# A nanobody interface with the bacterial ribonuclease VapC

Target, ribonuclease VapC: MSIPSRCVVDASVGIKLIVCEDLSDQATELLSDPHVALDVPDLFFVECANVLWKKVRRGEYLADDAVGDLADLRDIEPSIVSTADLVERAFLIANAEDISAYDACYVALADSLAVPLVTADDRLAAKLAGTGHRVLTLGEM

Starting nanobody, numbered sequentially along the chain: EVQLVESGGGLVQAGESLRLSCAASGSVRGIKRMGWYRQPPGKQREGVAAIRGDGTKNYAESVKGRFAISKANAKNTVYLQMNSLRPEDTAVYYCKVRVGLKRYWGQGTQVTVSS

The predicted pose of the binder on its target:
């Protein structure tokens, strides 16, 4: 089980760092390793914010904790790519693989960089298994 | 590695007060936040109150004006003063501590408020 030297991470990994005890050690190891170059589409931050907002709205999470968590994700300083630069390729991937355009943005970025996408979403990983897209699950790391 | 020890829970009557404590030990340098969450019977865990290293406090709306959070930095301990307790405050109360990117949760302490 080796950590890649460069990868794309999706919001499911960011959320494992923040709010989930299961796999949070693996997410922390990946996201805090200075030898791993991390890339995300700008969508990553919006998706994490939306998950936290839903938890706050339901009373499950304190708003101040959520703001601090988003600041922590920003302070990881991943390389950020505009979804405007990804969306055409992402659409083709979404259509071919029957995944959401949101997920396909991460796949498109990983393909463009020739690096793996790391996800904590086992359903996404299963849908992409046997395709030409490199996907690693957080649990197998 | 951080260990959290909660104390101060118990059975009280409505309108009474309790004070919860959570002491953090181990690798406790750089604590960014300490706070409390609670899980009422049969419900999802919910946020109660938190305090930052700089003293900034945040409360859930349901407890504002009744609960007060504070800390003793020298002891790495956070306190929750719970006044004017109501039966709906009955829950297991969990301490949460943030150190760097790591989040630590205590094992919980039961608070039961009878009418």

All structures were predicted, and every effect on binding was computed from them rather than measured.

## CDR2 and CDR3

The first step applied R52K+N58V+L101D to the starting design, the initial template, and was predicted to destabilize the complex severely. In CDR2, Arg52 had formed a salt bridge with the target's Asp64, and Asn58 had packed against the same residue. In CDR3, Leu101 had rested on the target's Leu17, Ser32 and Asp72. The variant could not be placed reliably, but an aspartate at 101 would plausibly have lost nonpolar contact and been repelled by Asp72.

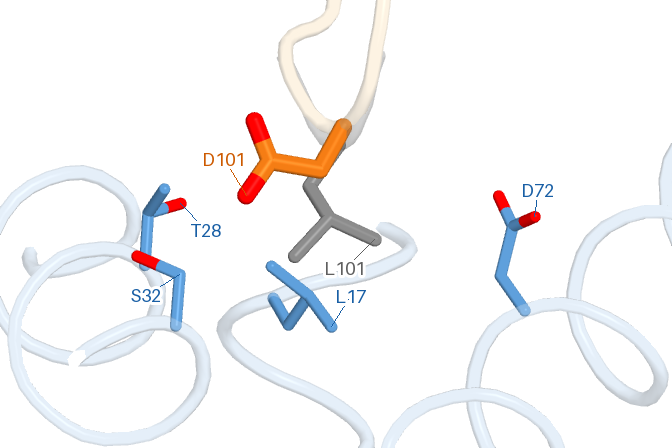
L101D, with the variant laid onto the earlier design's pose, showing the old side chain in gray, the new in orange and the target's Leu17, Thr28, Ser32 and Asp72 in blue. Dashes in these pictures mark polar contacts in a single prediction; a bond that most other predictions lack is treated as absent in the text.

G100Y+R103K, both in CDR3, was expected to hurt. Gly100 had only grazed the target's Asp72, whereas Arg103 had formed salt bridges with its Asp69 and Asp72. No dependable pose emerged, so crowding by tyrosine could not be distinguished from an effect of the shorter lysine.

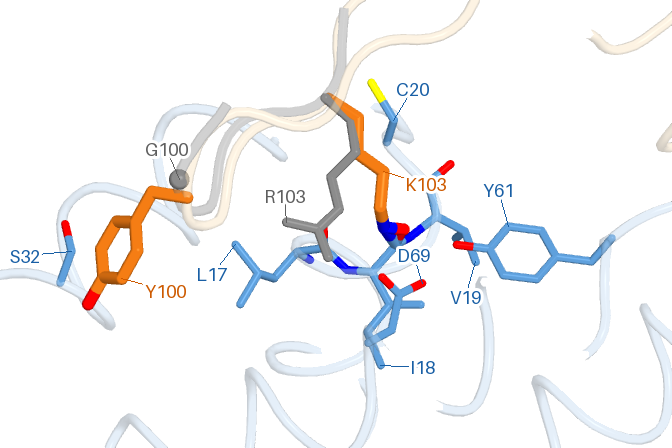
G100Y+R103K near the target's Leu17, Ile18, Tyr61 and Asp69.

Destabilization was also predicted for K102H+R103K, and the template was kept. Lys102 had paired with the target's Asp25 and lain against its Thr28, and a mostly neutral histidine would be a poor substitute in that ion pair. The pose was again uncertain, and because R103K never appeared alone, its share remained unknown.

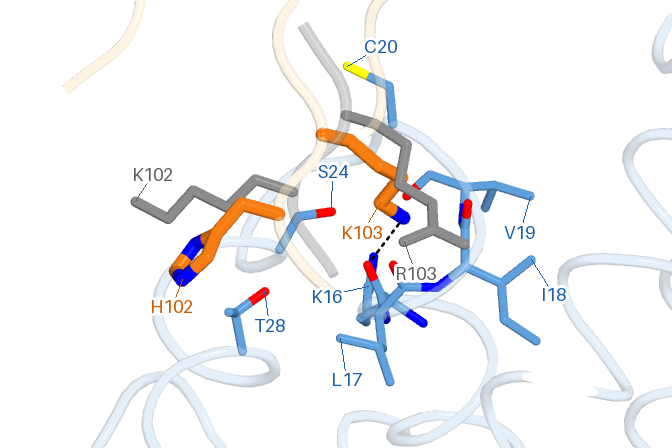
K102H+R103K near the target's Leu17, Ile18, Ser24 and Thr28.

The next step, G53A+T56V+R98K, was predicted to stabilize the complex and became the template. CDR2 positions 53 and 56 made no lasting contact with the target before or after. In CDR3, Arg98 had bridged to the target's Asp72, while Lys98 engaged both Asp69 and Asp72, although the binder's Leu101 slipped off the target's Leu17. A charge shared between neighboring carboxylates offered a likely explanation, but indirect effects of the CDR2 swaps could not be excluded.

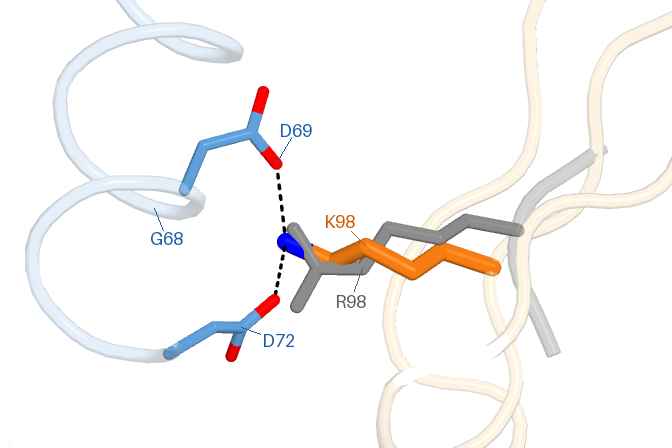
R98K beside the target's Gly68, Asp69 and Asp72.

## The target's aspartates and their nonpolar neighbors

With K32H+L101F, the swaps were expected to hurt. Lys32 in CDR1 had formed a salt bridge with the target's Asp72, whereas histidine made no persistent contact. Phe101 kept the leucine's packing on the target's Asp72 and Ile76 but lost Ser32. Either the missing charge or the fit of the rigid ring could have been responsible.

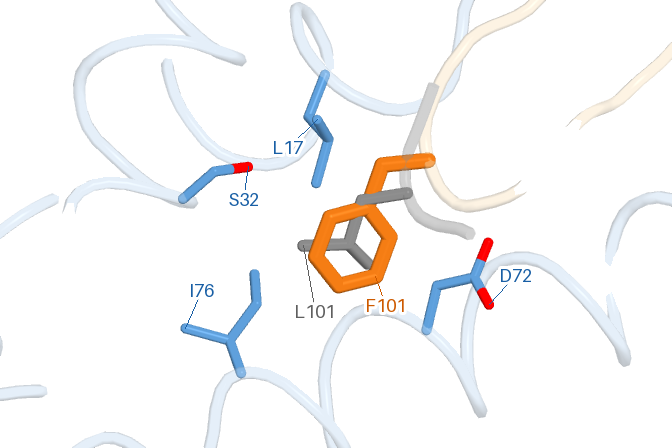
L101F among the target's Leu17, Ser32, Asp72 and Ile76.

A50N+N58H, in CDR2, was expected to help and was carried forward. Ala50 had scarcely reached the target, but Asn50 packed on its Leu62 and hydrogen-bonded to its Asp64 and Asp65. His58 preserved the packing on Asp64 and added a hydrogen bond to it. Both swaps thus supplied donors to acidic side chains, which probably underlay the gain. Elsewhere, the binder's Arg103 picked up packing and a backbone hydrogen bond at the target's Val19, while its Arg33 stopped packing on Asp65.

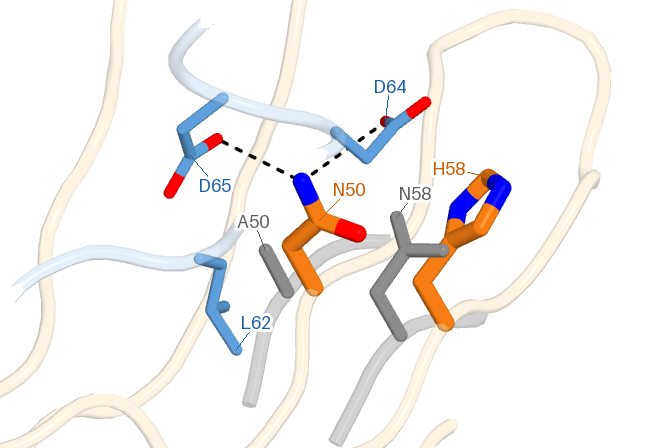
A50N+N58H beside the target's Leu62, Asp64 and Asp65.

A large destabilization was predicted for R33Y+N50L. In the template, Arg33 of CDR1 lay over the target's Gly68 and formed salt bridges with its Asp65, Asp69 and Asp72. Tyrosine removed that charge, and leucine could not donate the hydrogen bonds of Asn50. No reliable pose was found, consistent with the acidic surface having lost important partners.

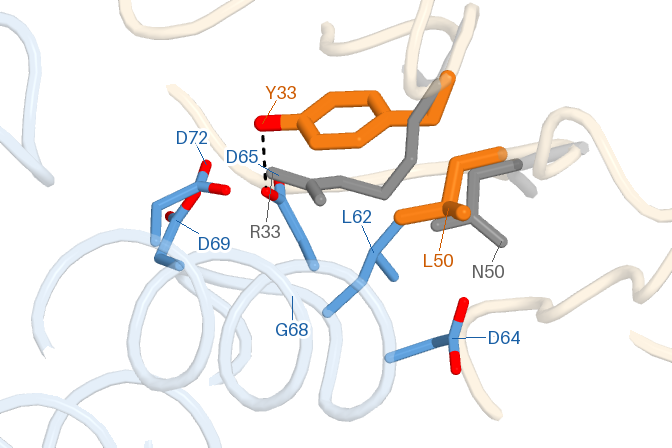
R33Y+N50L near the target's Leu62, Asp64, Asp65, Asp69 and Asp72.

The pair H58S+L101Y was predicted to destabilize the complex. Serine, apparently too short, hardly reached the target's Asp64, and the binder's Asn50 lost its hold on the target's Leu62 and Asp65. Tyr101 packed on the target's Ser32, Asp72 and Ile76 but missed Leu17, which leucine touched in this template.

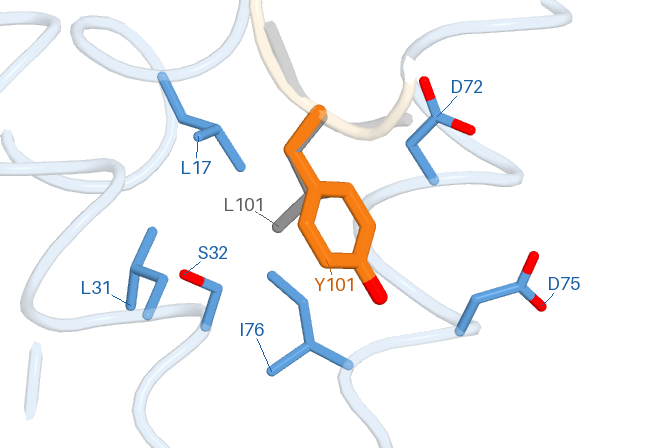
L101Y among the target's Leu17, Ser32, Asp72 and Ile76.

H58R+K98I+K102S was likewise expected to hurt. Arg58 packed on the target's Asp64 without the histidine's hydrogen bond, Ile98 gave up the salt bridges to its Asp69 and Asp72, and Ser102 only brushed its Thr28. The binder's Arg103 turned to Asp69 and Asp72, but Asn50 lost its bond to the target's Asp64 and Lys96 its bridge to Asp65. The rearrangement seemed insufficient to replace the polar contacts removed.

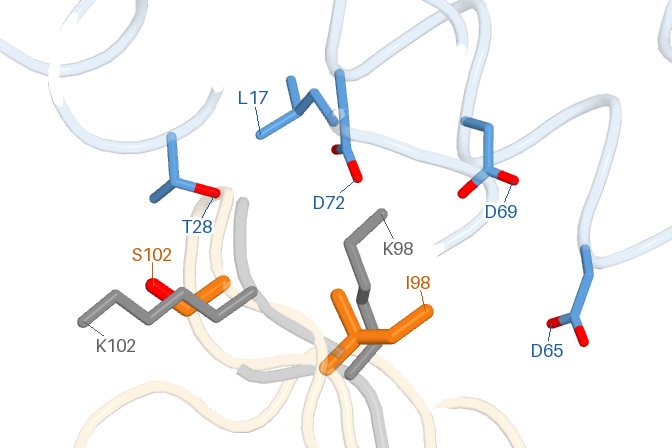
K98I+K102S near the target's Thr28, Asp65, Asp69 and Asp72.

Combining K98R+L101Y gave a predicted destabilization. Arg98 retained the lysine's salt bridges and added a hydrogen bond to the backbone of the target's Gly68. However, the binder's Arg33 shifted from the target's Asp69 and Asp72 toward Asp64, as Arg103 moved in on the vacated pair. Tyr101 lay on the target's Asp72 and Asp75, away from Leu17, Ser32 and Ile76. Both aromatic residues tried at 101 had missed Leu17, suggesting that the site suited leucine's branched shape better.

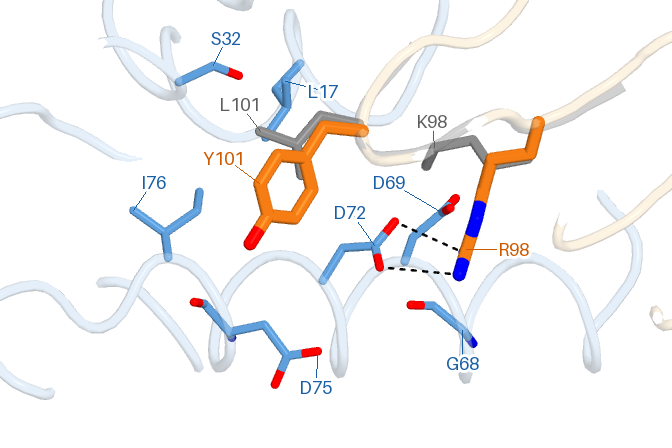
K98R+L101Y near the target's Leu17, Gly68, Asp69, Asp72, Asp75 and Ile76.

## CDR1 and its partners along the acidic helix

R33Y+K96I was expected to hurt badly. Besides removing the Arg33 salt bridges, it replaced Lys96 of CDR3, which had hydrogen-bonded to the target's Tyr61 and paired with its Asp65. The variant had no trustworthy pose, perhaps because both positive partners of Asp65 were gone.

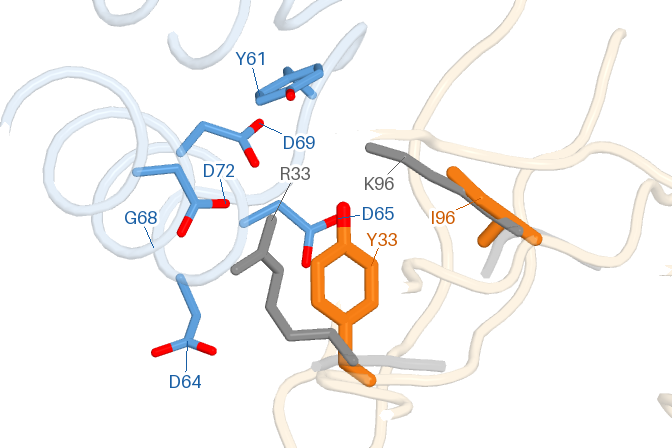
R33Y+K96I near the target's Tyr61, Asp65, Asp69 and Asp72.

The step R33K+H58L was predicted to destabilize the complex strongly. Lys33 engaged the target's Asp64 and Asp65 but no longer reached Asp69 or Asp72, which the binder's Arg103 took up. Leu58 packed on the target's Leu62 and Asp64 without a hydrogen bond, and the binder's Leu101 and Lys102 lost packing. Charge alone may not have sufficed at 33, where arginine's broad guanidinium group could span several carboxylates, although the swap at 58 confounded the comparison.

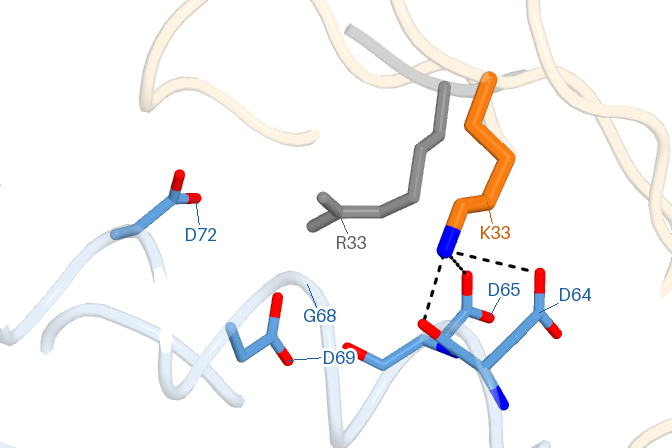
R33K beside the target's Asp64, Asp65, Asp69 and Asp72.

The prediction for H58F+G100R+L101I was a less stable complex. Phe58 packed on the target's Asp64 but lacked a donor, and Arg100, like glycine, only skimmed its Asp72. Ile101 held the target's Leu17 and Asp72 while losing Ser32 and Ile76, so even an isomer of leucine appeared to fit less fully. The binder's Arg33 also lost its bridge to Asp72.

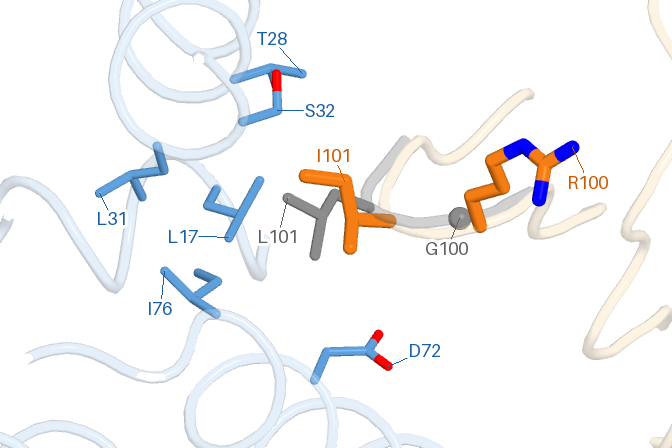
G100R+L101I near the target's Leu17, Ser32, Asp72 and Ile76.

## CDR2 and the flanks of the interface

N50S+R52Y was expected to hurt considerably. Of the asparagine's contacts, Ser50 kept only the hydrogen bond to the target's Asp65. Tyr52 traded the salt bridge with the target's Asp64 for hydrogen bonds to that residue's backbone and to Asp65. The binder's Arg33 drew away from the target's Gly68 and Asp72, and framework Tyr37 stopped packing on the target's Tyr61. Neutral hydroxyls seemed unable to replace the amide and the charge.

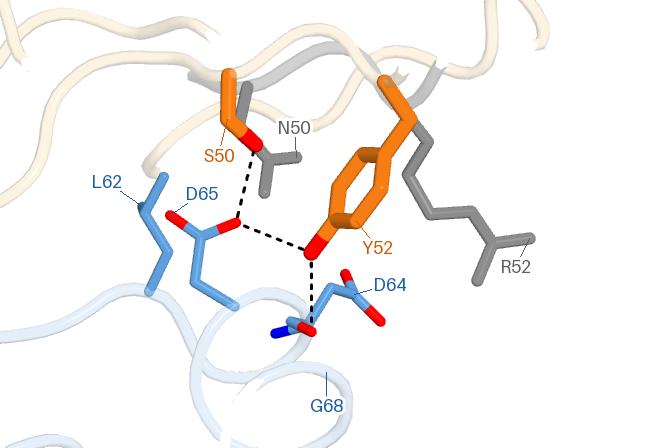
N50S+R52Y beside the target's Leu62, Asp64 and Asp65.

For K32H+H58R+K96F, a marked destabilization was predicted. Arg58 now formed a salt bridge with the target's Asp64, but His32 and Phe96 made only fleeting contact with its Asp72 and Asp65, respectively. The framework also loosened, as Tyr37 lost packing on the target's Leu62 and Gly47 its backbone hydrogen bond with the target's Gly59. These losses presumably outweighed the new ion pair.

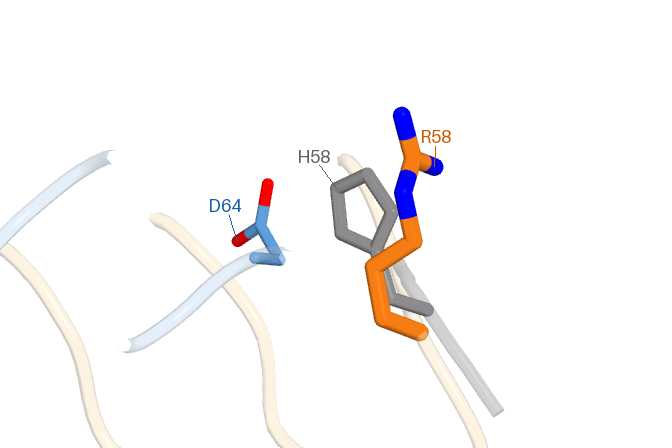
H58R beside the target's Asp64.

R29F+R103I was predicted to stabilize the complex and was retained. Position 29 in CDR1 had no stable target contact with either side chain. In the template, Arg103 had packed on the target's Ile18 and Val19 and hydrogen-bonded to its Ser24 and the backbone of Lys16 and Val19. Ile103 kept only the packing on Ile18. A nonpolar residue may have suited that neighbor, but the contacts did not explain the gain, and neither swap was tested alone.

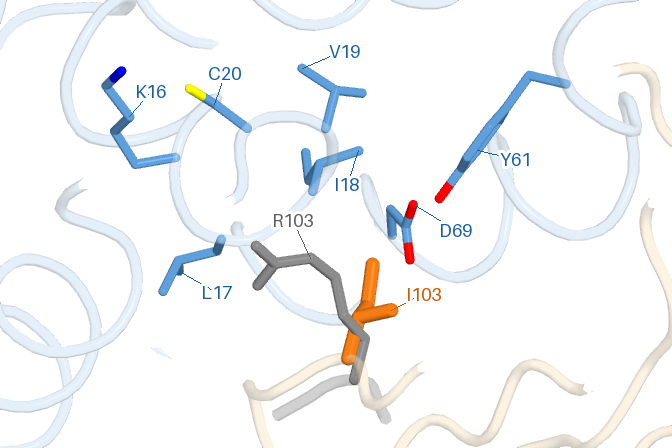
R103I near the target's Lys16, Ile18 and Val19.

## What VapC wants from a binder

The best design carried R29F+A50N+G53A+T56V+N58H+R98K+R103I and was predicted to form a far more stable complex than the start, with moderate confidence in its interface.

Final nanobody: EVQLVESGGGLVQAGESLRLSCAASGSVFGIKRMGWYRQPPGKQREGVANIRADGVKHYAESVKGRFAISKANAKNTVYLQMNSLRPEDTAVYYCKVKVGLKIYWGQGTQVTVSS

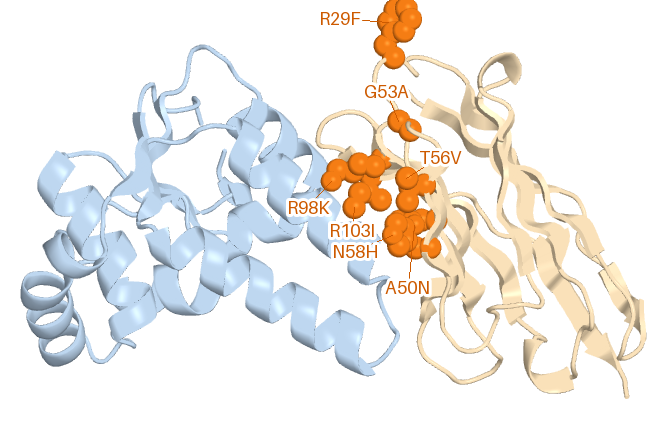
The final complex, with the target in pale blue, the binder in pale orange and side chains differing from the start as orange spheres.

The predictions favored positive charges and hydrogen-bond donors along the target's Asp64, Asp65, Asp69 and Asp72. On the binder, this meant arginine at 33 and 52, lysine at 32, 96 and 98, asparagine at 50 and histidine at 58, with Lys102 reaching the target's Asp25. They also favored aliphatic packing by Leu101 against the target's Leu17, Leu31, Ser32 and Ile76, and accommodated Ile103 against its Ile18. Framework Tyr37, Gln44 and Gly47, never varied, held the target's loop from Gly59 to Leu62.

Designs were predicted to fare worse when they neutralized the charges at 32, 33, 52, 96, 98 or 102, replaced Asn50 or His58, enlarged Gly100, or exchanged Leu101 for an acidic, aromatic or differently branched residue. Because every step combined swaps, these preferences remained inferences about individual positions.